# A nanobody against a pyocin knob domain, mutant by mutant

The surface this nanobody covers is a largely hydrophobic stretch of β-strands, edged by loops, on a pyocin knob domain-containing protein from Collinsella stercoris. The complexes described here are all modeled, and every binding outcome is a prediction drawn from them, not a measurement.

Target: MKANEQKISLNDLTKTGLYTAFSPDNAPSEVKGSWVTVINIVLAGNVNFRSQILWSNNAAYGAYLRNCSSGSWSEWMRL

Starting nanobody: QVKLQESGGGLVQPGESLTLSCAVSVRTSSLLLMGWYRQAPGKQREMVASITSDMTKTYLDSVKGRFTVSRDNTKNTVKLQMNSLKPEDTAIYYCNAILLKGGMPKAYWGQGTQVTVSS

This is the structural model for those sequences.
């Protein structure tokens, strides 16, 4: 059993930073099957208030933005 | 308050080069992501190139090796060097920047500059 091969979920990123991931869960459907880069921002260390900026390494899909407020994520907005 | 202004567009022959510049009214070192987008008639807008604050660059596959994005934080500018231009590169090119406002990322756009590569 290879339990460590599970996809990451973008909802589980709890530290501010720049991340790369292959086809992570909770990404826009348009980037499924792609490597993505994500800027994750945690406001004042509070994981209930986060923002994410996401784009694929094939830039054709553009960039997407979403926010977590009080633990609830908005929909992805394509830029 | 935050303003982006593109320049450097024009009409060129295939194989020629152009440099686009984007003047930014805030320090470019404070920006999370800068990017160049383009939109041709009848097509969706697509990201051509992006550059992060730590200088990580991403390119559209069809422009890799021909286009280079760069930023000059001393002049508050972001540039797109476009070499070996093709008719398929004809589009309006827009500069985009994302920065934090009140702890929330917000995107800002320029008005666009036309690039036309004759056939």
């Amino acid at each position: 059993m290879k339990a460590n091969e599970q996809k990451i979920s973008l909802n589980d990123l709890t530290k501010t930073g720049l991340y790369t991931a292959f086809s992570p869960d909770n990404a826009p459907s348009e980037v499924k099957g792609s490597w993505v880069t994500v800027i994750n921002i945690v406001l004042a260390g509070n994981v209930n208030f986060r923002s994410q900026i996401l784009w694929s390494n094939n830039a054709a899909y553009g960039a997407y933005l979403r926010n977590c407020s009080s633990g609830s994520w908005s929909e992805w907005m394509r830029l | 308050q935050v303003k982006l202004q593109e320049s450097g567009g024009g009409l060129v022959q295939p194989g020629e080069s152009l440099t686009l510049s984007c003047a930014v009214s805030v320090r470019t070192s404070s920006l999370l992501l800068m990017g160049w987008y383009r939109q041709a008639p009848g097509k969706q807008r697509e990201m051509v190139a992006s550059i992060t604050s730590d200088m990580t660059k991403t390119y559209l596959d069809s422009v890799k090796g021909r286009f280079t994005v760069s930023r000059d934080n001393t002049k508050n500018t972001v540039k797109l060097q476009m070499n070996s231009l093709k008719p398929e590169d004809t589009a309006i090119y827009y500069c985009n920047a994302i920065l934090l406002k009140g702890g929330m990322p917000k995107a800002y756009w320029g008005q666009g500059t036309q690039v036309t590569v004759s056939s």

Residues are numbered sequentially along each chain, without an antibody numbering scheme. At the start, the binder's L33, M47, T52 and T58 gather around the target's W55, while CDR3 reaches across the target's I53, L65, N67 and L79. Mutations are always in the binder, and each mutant is built on and compared with the template, the best design so far.

## 1. T58L/M104G

T58, in CDR2, hydrogen-bonds to the target's W55 and rests against W55 and N57. M104, in CDR3, contacts the target's N67. Predicted affinity decreases sharply, and the mutant has no reliable docked position. Leucine lacks threonine's hydroxyl and glycine has no side chain, so two separate footholds may be weakened at once.

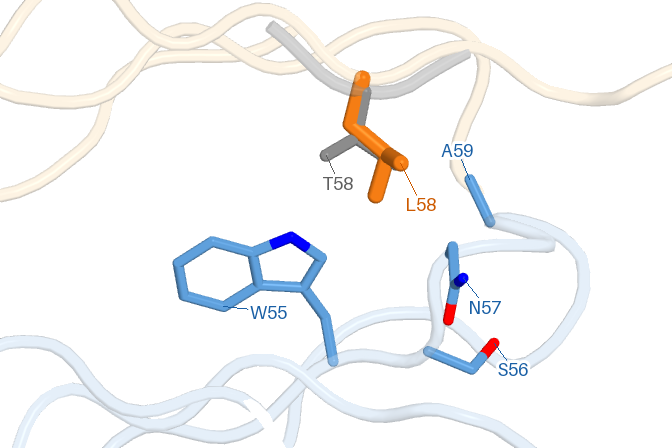
T58L, laid onto the template's pose, near the target's W55, N57 and A59, with the old side chain gray, the new one orange and target residues blue. Only one of the repeated predictions is pictured each time, with dashes for its possible hydrogen bonds; the description keeps to bonds found in a majority of the models.

## 2. Y59R/L100N

Y59, in CDR2, only grazes the target's N57 and A59, and L100, in CDR3, brushes its I41. This mutant is a far poorer predicted binder, with no trustworthy placement on the target. Such light contacts do not explain so large a loss.

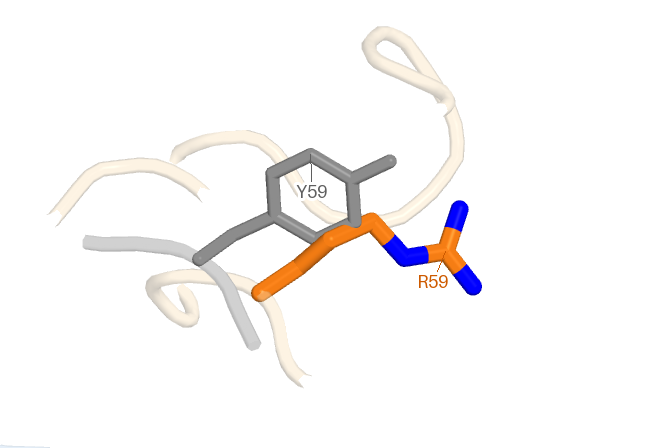
Y59R, with no target residue close enough to be drawn.

## 3. M104L/P105L

M104 lies against the target's N67, and P105 against its S51, I53 and L65. The pair gives a better predicted binder, which becomes the template.

L104 retains the contact with N67. L105 keeps proline's partners, adds the target's Q52 and forms a backbone hydrogen bond to N67. Elsewhere, the binder's L32 gains the target's I41, while its L60 leaves the target's A60. Leucine offers a backbone NH that proline lacks, plus a side chain suited to the greasy strand surface. That is a plausible source of the gain, though neither mutation is tested alone.

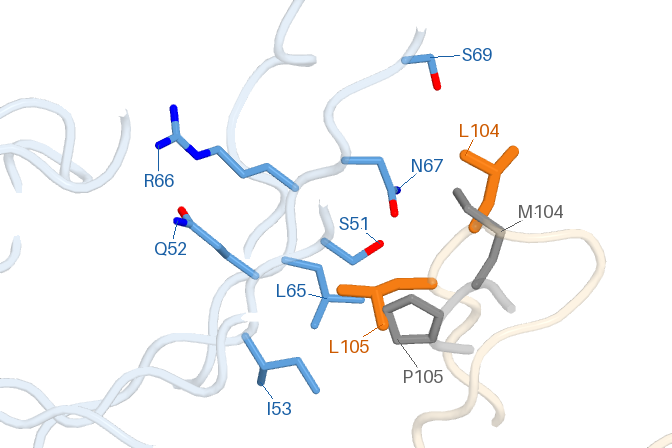
M104L/P105L beside the target's S51, Q52, I53, L65 and N67.

## 4. T58L/L100A

T58 holds the target's W55 and N57, while L100 lightly touches its I41 and S51. Predicted affinity decreases. The binder shifts, leaving L58 skimming the target's I39 and A100 without a steady partner. The binder's L33 and T52 also let go of W55, suggesting that the grip around this tryptophan is easily disturbed.

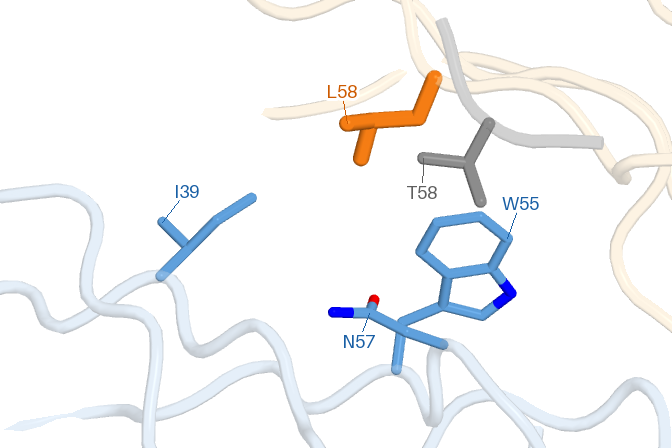
T58L with the target's I39, W55 and N57.

## 5. L33I/T58S

L33, in CDR1, and T58 both sit against the target's W55, with T58 supplying a hydrogen bond. The result is a much poorer predicted binder. I33 contacts the target's I53 instead, and the binder's L32 loses the target's I41 and I53. S58 still touches W55 but loses the hydrogen bond and N57, so a hydroxyl alone seems not to guarantee that bond.

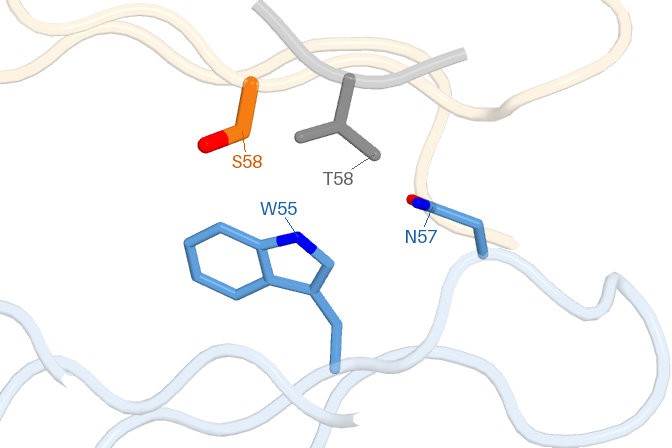
T58S next to the target's W55 and N57.

## 6. L105G/A107T

L105 covers the target's S51, Q52, I53 and L65, and A107, also in CDR3, meets its L79. Predicted affinity decreases steeply. T107 still reaches L79, and G105 makes backbone hydrogen bonds to the target's S51 and N67, but the leucine's packing is gone. Backbone bonds probably cannot make up for an uncovered hydrophobic patch.

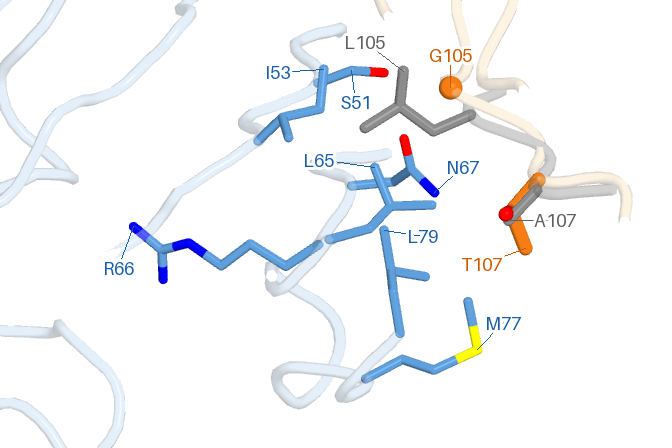
L105G/A107T with the target's S51, I53, L65, N67 and L79.

## 7. L105F/A107R

L105 spans the target's I53 and L65, and the small A107 sits by its L79. A far poorer predicted binder emerges, with no dependable pose. A rigid ring may not fit the leucine's site, and a long, charged arginine may be unwelcome beside L79.

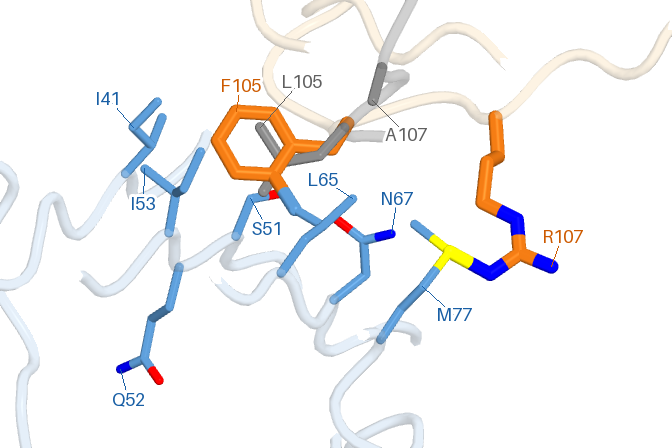
L105F/A107R near the target's S51, I53, L65 and N67.

## 8. L100V/G103N

Both positions are at the edge of the interface: L100 grazes the target's I41 and S51, and G103 its L43, S51 and N67. There is a large decrease in predicted affinity. The new residues merely brush L43, while the binder's T58 loses the target's N57 and its A107 loses L79. Glycine allows unusual backbone angles, so one possibility is a change in the shape of CDR3.

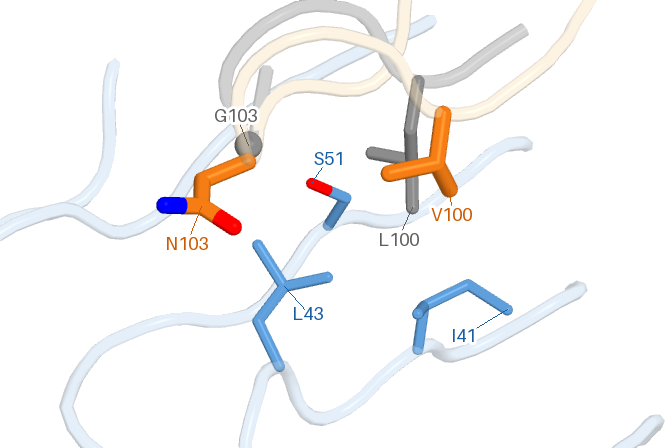
L100V/G103N with the target's I41, L43 and S51.

## 9. L33I/L105Y

L33 leans on the target's W55, and L105 lies over its S51, Q52, I53 and L65. The mutant is a poorer predicted binder. I33 trades W55 for the target's I39 and I53. Y105 keeps S51 and the backbone bond to the target's N67, but reaches I41 instead of I53 and L65, as though the ring cannot settle where leucine does.

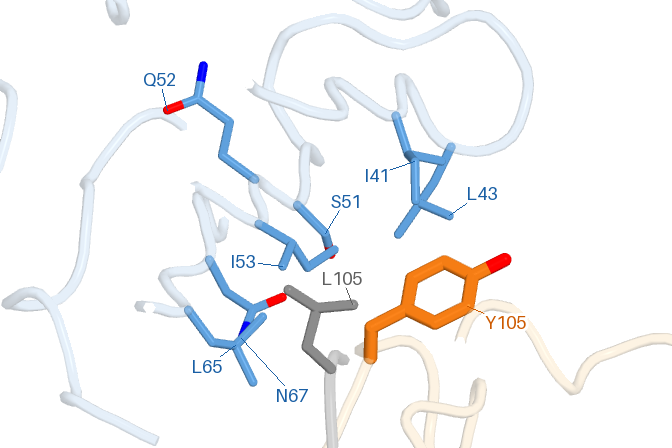
L105Y among the target's I41, S51, I53, L65 and N67.

## 10. L33M/L105Y

The same two leucines change, L33 at the target's W55 and L105 at its I53 and L65. Again, predicted affinity decreases. M33 keeps W55, although the binder's T52 loses it and T58 loses its hydrogen bond. Y105 lies against the target's I41, L43 and S51. Tyrosine misses I53 and L65 with either partner mutation, which suggests a poor fit.

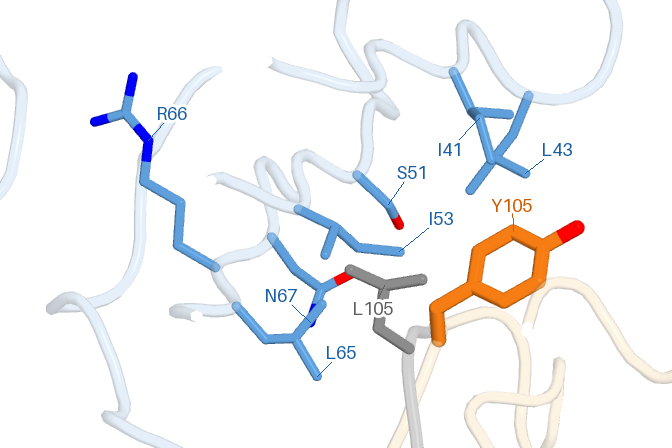
L105Y with the target's I41, L43, S51, I53 and L65.

## 11. L33I/G102P

L33 contacts the target's W55, whereas G102, in CDR3, has no steady partner. This makes a much poorer predicted binder. I33 turns to the target's I39 and I53, the binder's T52 leaves W55, and T58 loses its hydrogen bond. P102 makes no lasting contact. Isoleucine's branch near the backbone may disrupt the cluster around W55, and proline may strain CDR3.

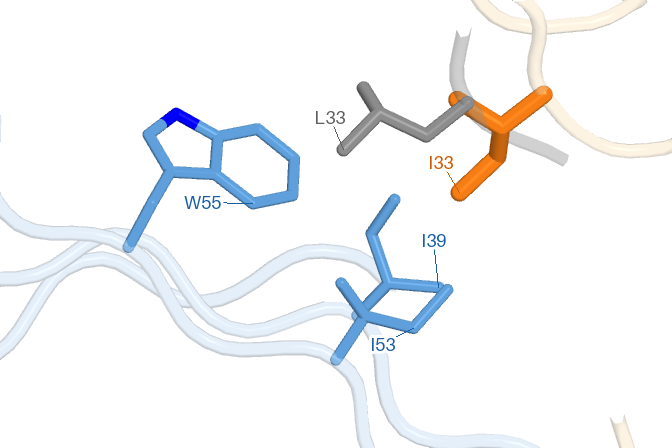
L33I beside the target's I39, I53 and W55.

## 12. I98F/L100P

I98, in CDR3, bridges the target's I53, L65 and L79, while L100 skims its I41 and S51. Predicted affinity decreases greatly. F98 keeps I53 and L79 but misses L65, and P100 meets the target's L43. The binder's L32 also loses I53, and A107 loses L79. A bulkier ring and a stiffer loop may each upset the close fit.

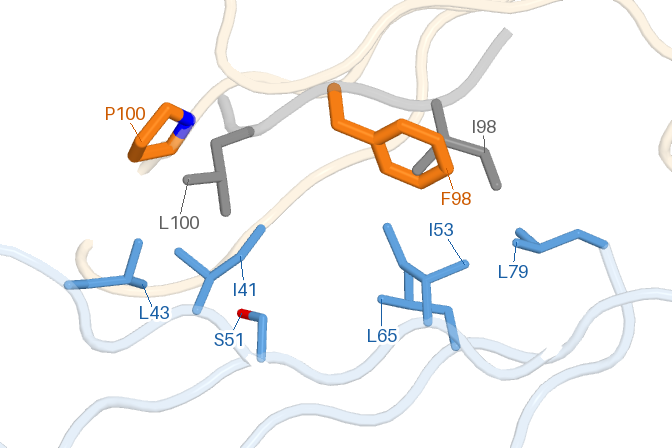
I98F/L100P with the target's I41, L43, I53, L65 and L79.

## 13. M55G/K57T

Neither M55 nor K57, both in the binder's CDR2, touches the target steadily. Predicted affinity increases, and this mutant becomes the template.

G55 and T57 make no steady contact either. The neighboring T58 gains the target's A59, while the binder's R45 loses a backbone hydrogen bond to the target's R78. These changes do not clearly explain the gain. Glycine might ease the CDR2 turn and threonine might favor the adjoining strand, but their effects cannot be separated.

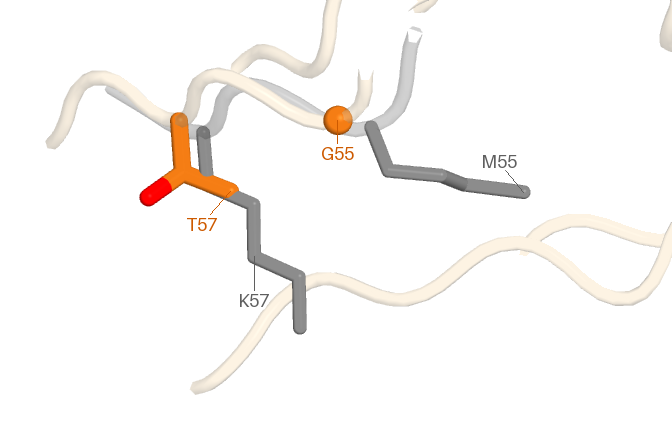
M55G/K57T, with no target residue near enough to be drawn.

## 14. T56D/L105N

T56, in CDR2, just reaches the target's L18, and L105 covers its S51, Q52, I53 and L65. The mutant is a far poorer predicted binder. D56 still grazes L18. N105 adds hydrogen bonds to the backbone of the target's Q52 and R66 but gives up I53. The new bonds may not repay the cost of burying a polar group on a greasy surface, and the charge near L18 could also hurt.

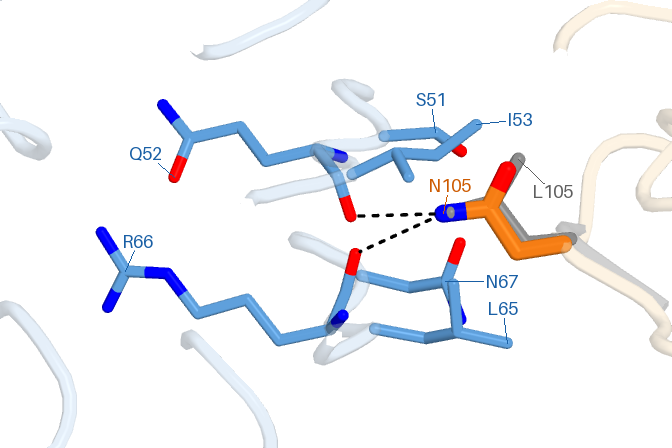
L105N with the target's Q52, I53, L65, R66 and N67.

## 15. L33V/K106F

L33 rests against the target's W55, and K106, in CDR3, has no lasting target contact. Predicted affinity decreases drastically, and no convincing pose is found. Valine may be too short to reach W55, but without a reliable complex the cause stays open.

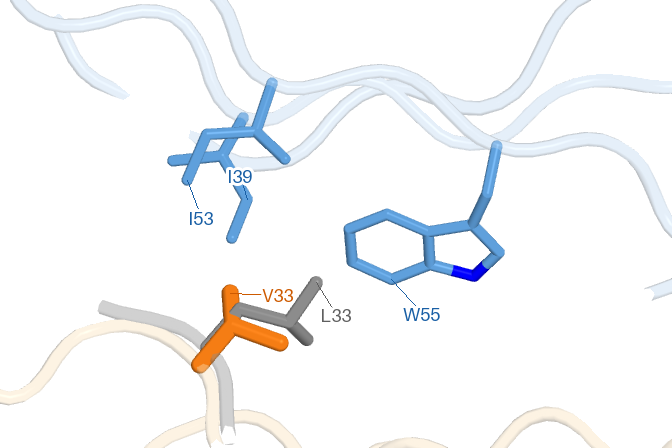
L33V near the target's I39, I53 and W55.

## 16. L33I/L100A

L33 touches the target's W55, and in the current template L100 sits against its I41. Together the mutations give a much poorer predicted binder. The pose shifts, with I33 on the target's I39 and I53 and A100 out of steady contact. The binder's L32 loses I41 and I53. New framework contacts with the target's R78 and L79 apparently do not offset these losses.

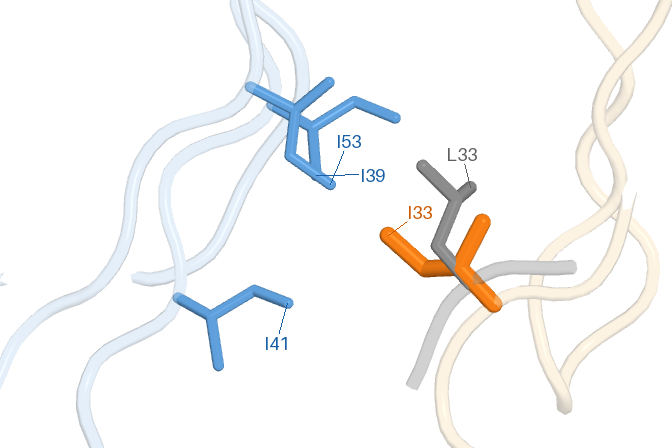
L33I with the target's I39, I41 and I53, the old binder laid onto the new pose.

## 17. L32Y/L33Y

In CDR1, L32 lies across the target's I41 and I53, and L33 against its W55. Predicted affinity decreases by a wide margin. Y32 contacts the target's I39 and I41, and Y33 its I53, W55 and A63. Meanwhile the binder's M47 loses A63, T58 loses N57 and L100 loses I41, so the larger rings may be displacing their neighbors.

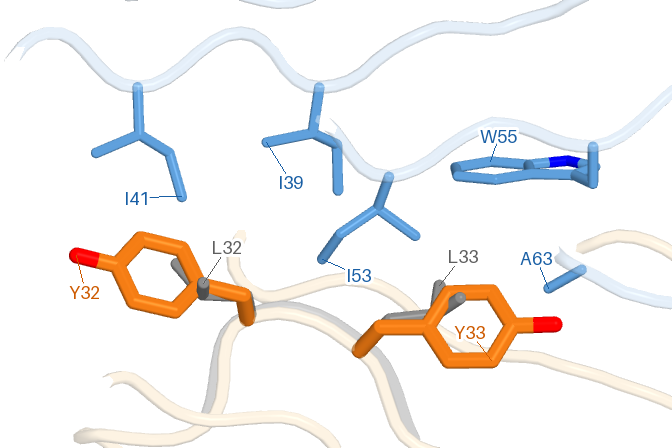
L32Y/L33Y against the target's I39, I41, I53, W55 and A63.

## 18. Y59V/N96R

Y59 brushes the target's N57, N58 and A59, and N96, at the base of CDR3, brushes its L79. The outcome is a far poorer predicted binder that cannot be placed reliably. The faint original contacts offer little explanation, though either residue could help support the nanobody's own structure.

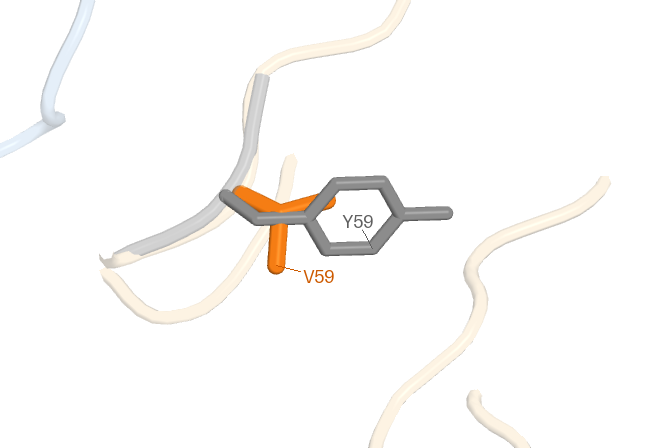
Y59V laid onto the template's pose, with no target residue close enough to be drawn.

## 19. L32V/S53N

L32 contacts the target's I41 and I53, while the binder's S53, in CDR2, has no steady partner. Predicted affinity decreases. V32 keeps both contacts and adds the target's I39, and N53 stays clear. However, the binder's I98, L100 and A107 lose the target's L65, I41 and L79, respectively. The shorter valine may seat the binder differently at CDR3's expense.

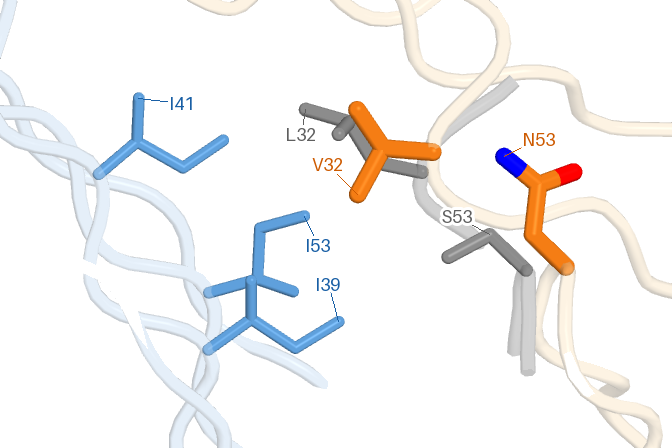
L32V beside the target's I39, I41 and I53.

## What the target wants

The best design is mutant 13, carrying M55G/K57T/M104L/P105L. It is a far better predicted binder than the starting nanobody, and its modeled interface is a confident one.

Final nanobody: QVKLQESGGGLVQPGESLTLSCAVSVRTSSLLLMGWYRQAPGKQREMVASITSDGTTTYLDSVKGRFTVSRDNTKNTVKLQMNSLKPEDTAIYYCNAILLKGGLLKAYWGQGTQVTVSS

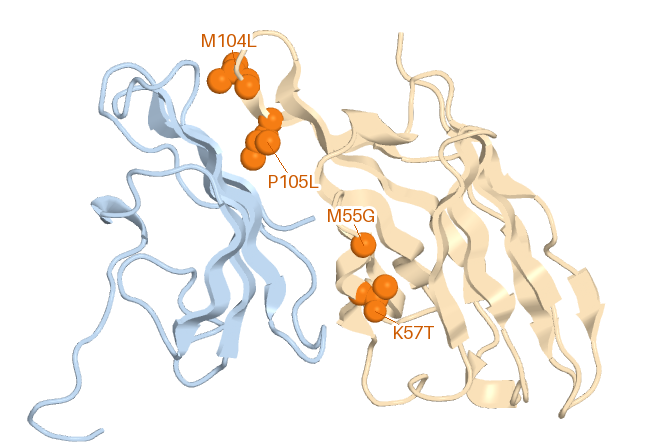
The whole final complex, with the target pale blue, the binder pale orange and the side chains that differ from the start as orange spheres.

The predictions favor medium-sized aliphatic side chains over the target's strands: the binder's L32 on I41 and I53, I98 on I53, L65 and L79, and L100 on I41. Leucine is preferred at binder position 105, where it covers the target's S51, Q52, I53 and L65 and bonds to N67 through its backbone. The binder's L104 also contacts N67, while the small A107 and the framework's W109 meet the target's L79.

Around the target's W55, the predictions favor keeping the binder's L33, M47, T52 and hydrogen-bonding T58. M47, T58 and L60 also cover the target's A59. Just outside the interface, the binder's G55 and T57 are favored as a pair.

Every mutation comes with a partner, so the warnings are patterns rather than verdicts on single residues. The predictions disfavor mutants with aromatic rings at binder positions 32, 33, 98 or 105, glycine or asparagine at 105, β-branched residues at 33, or a replacement for T58. Changes to the lightly engaged Y59 and L100 also appear only in poorer predicted binders. Above all, they favor keeping W55 and the hydrophobic strands covered together over gaining extra contacts at the cost of either.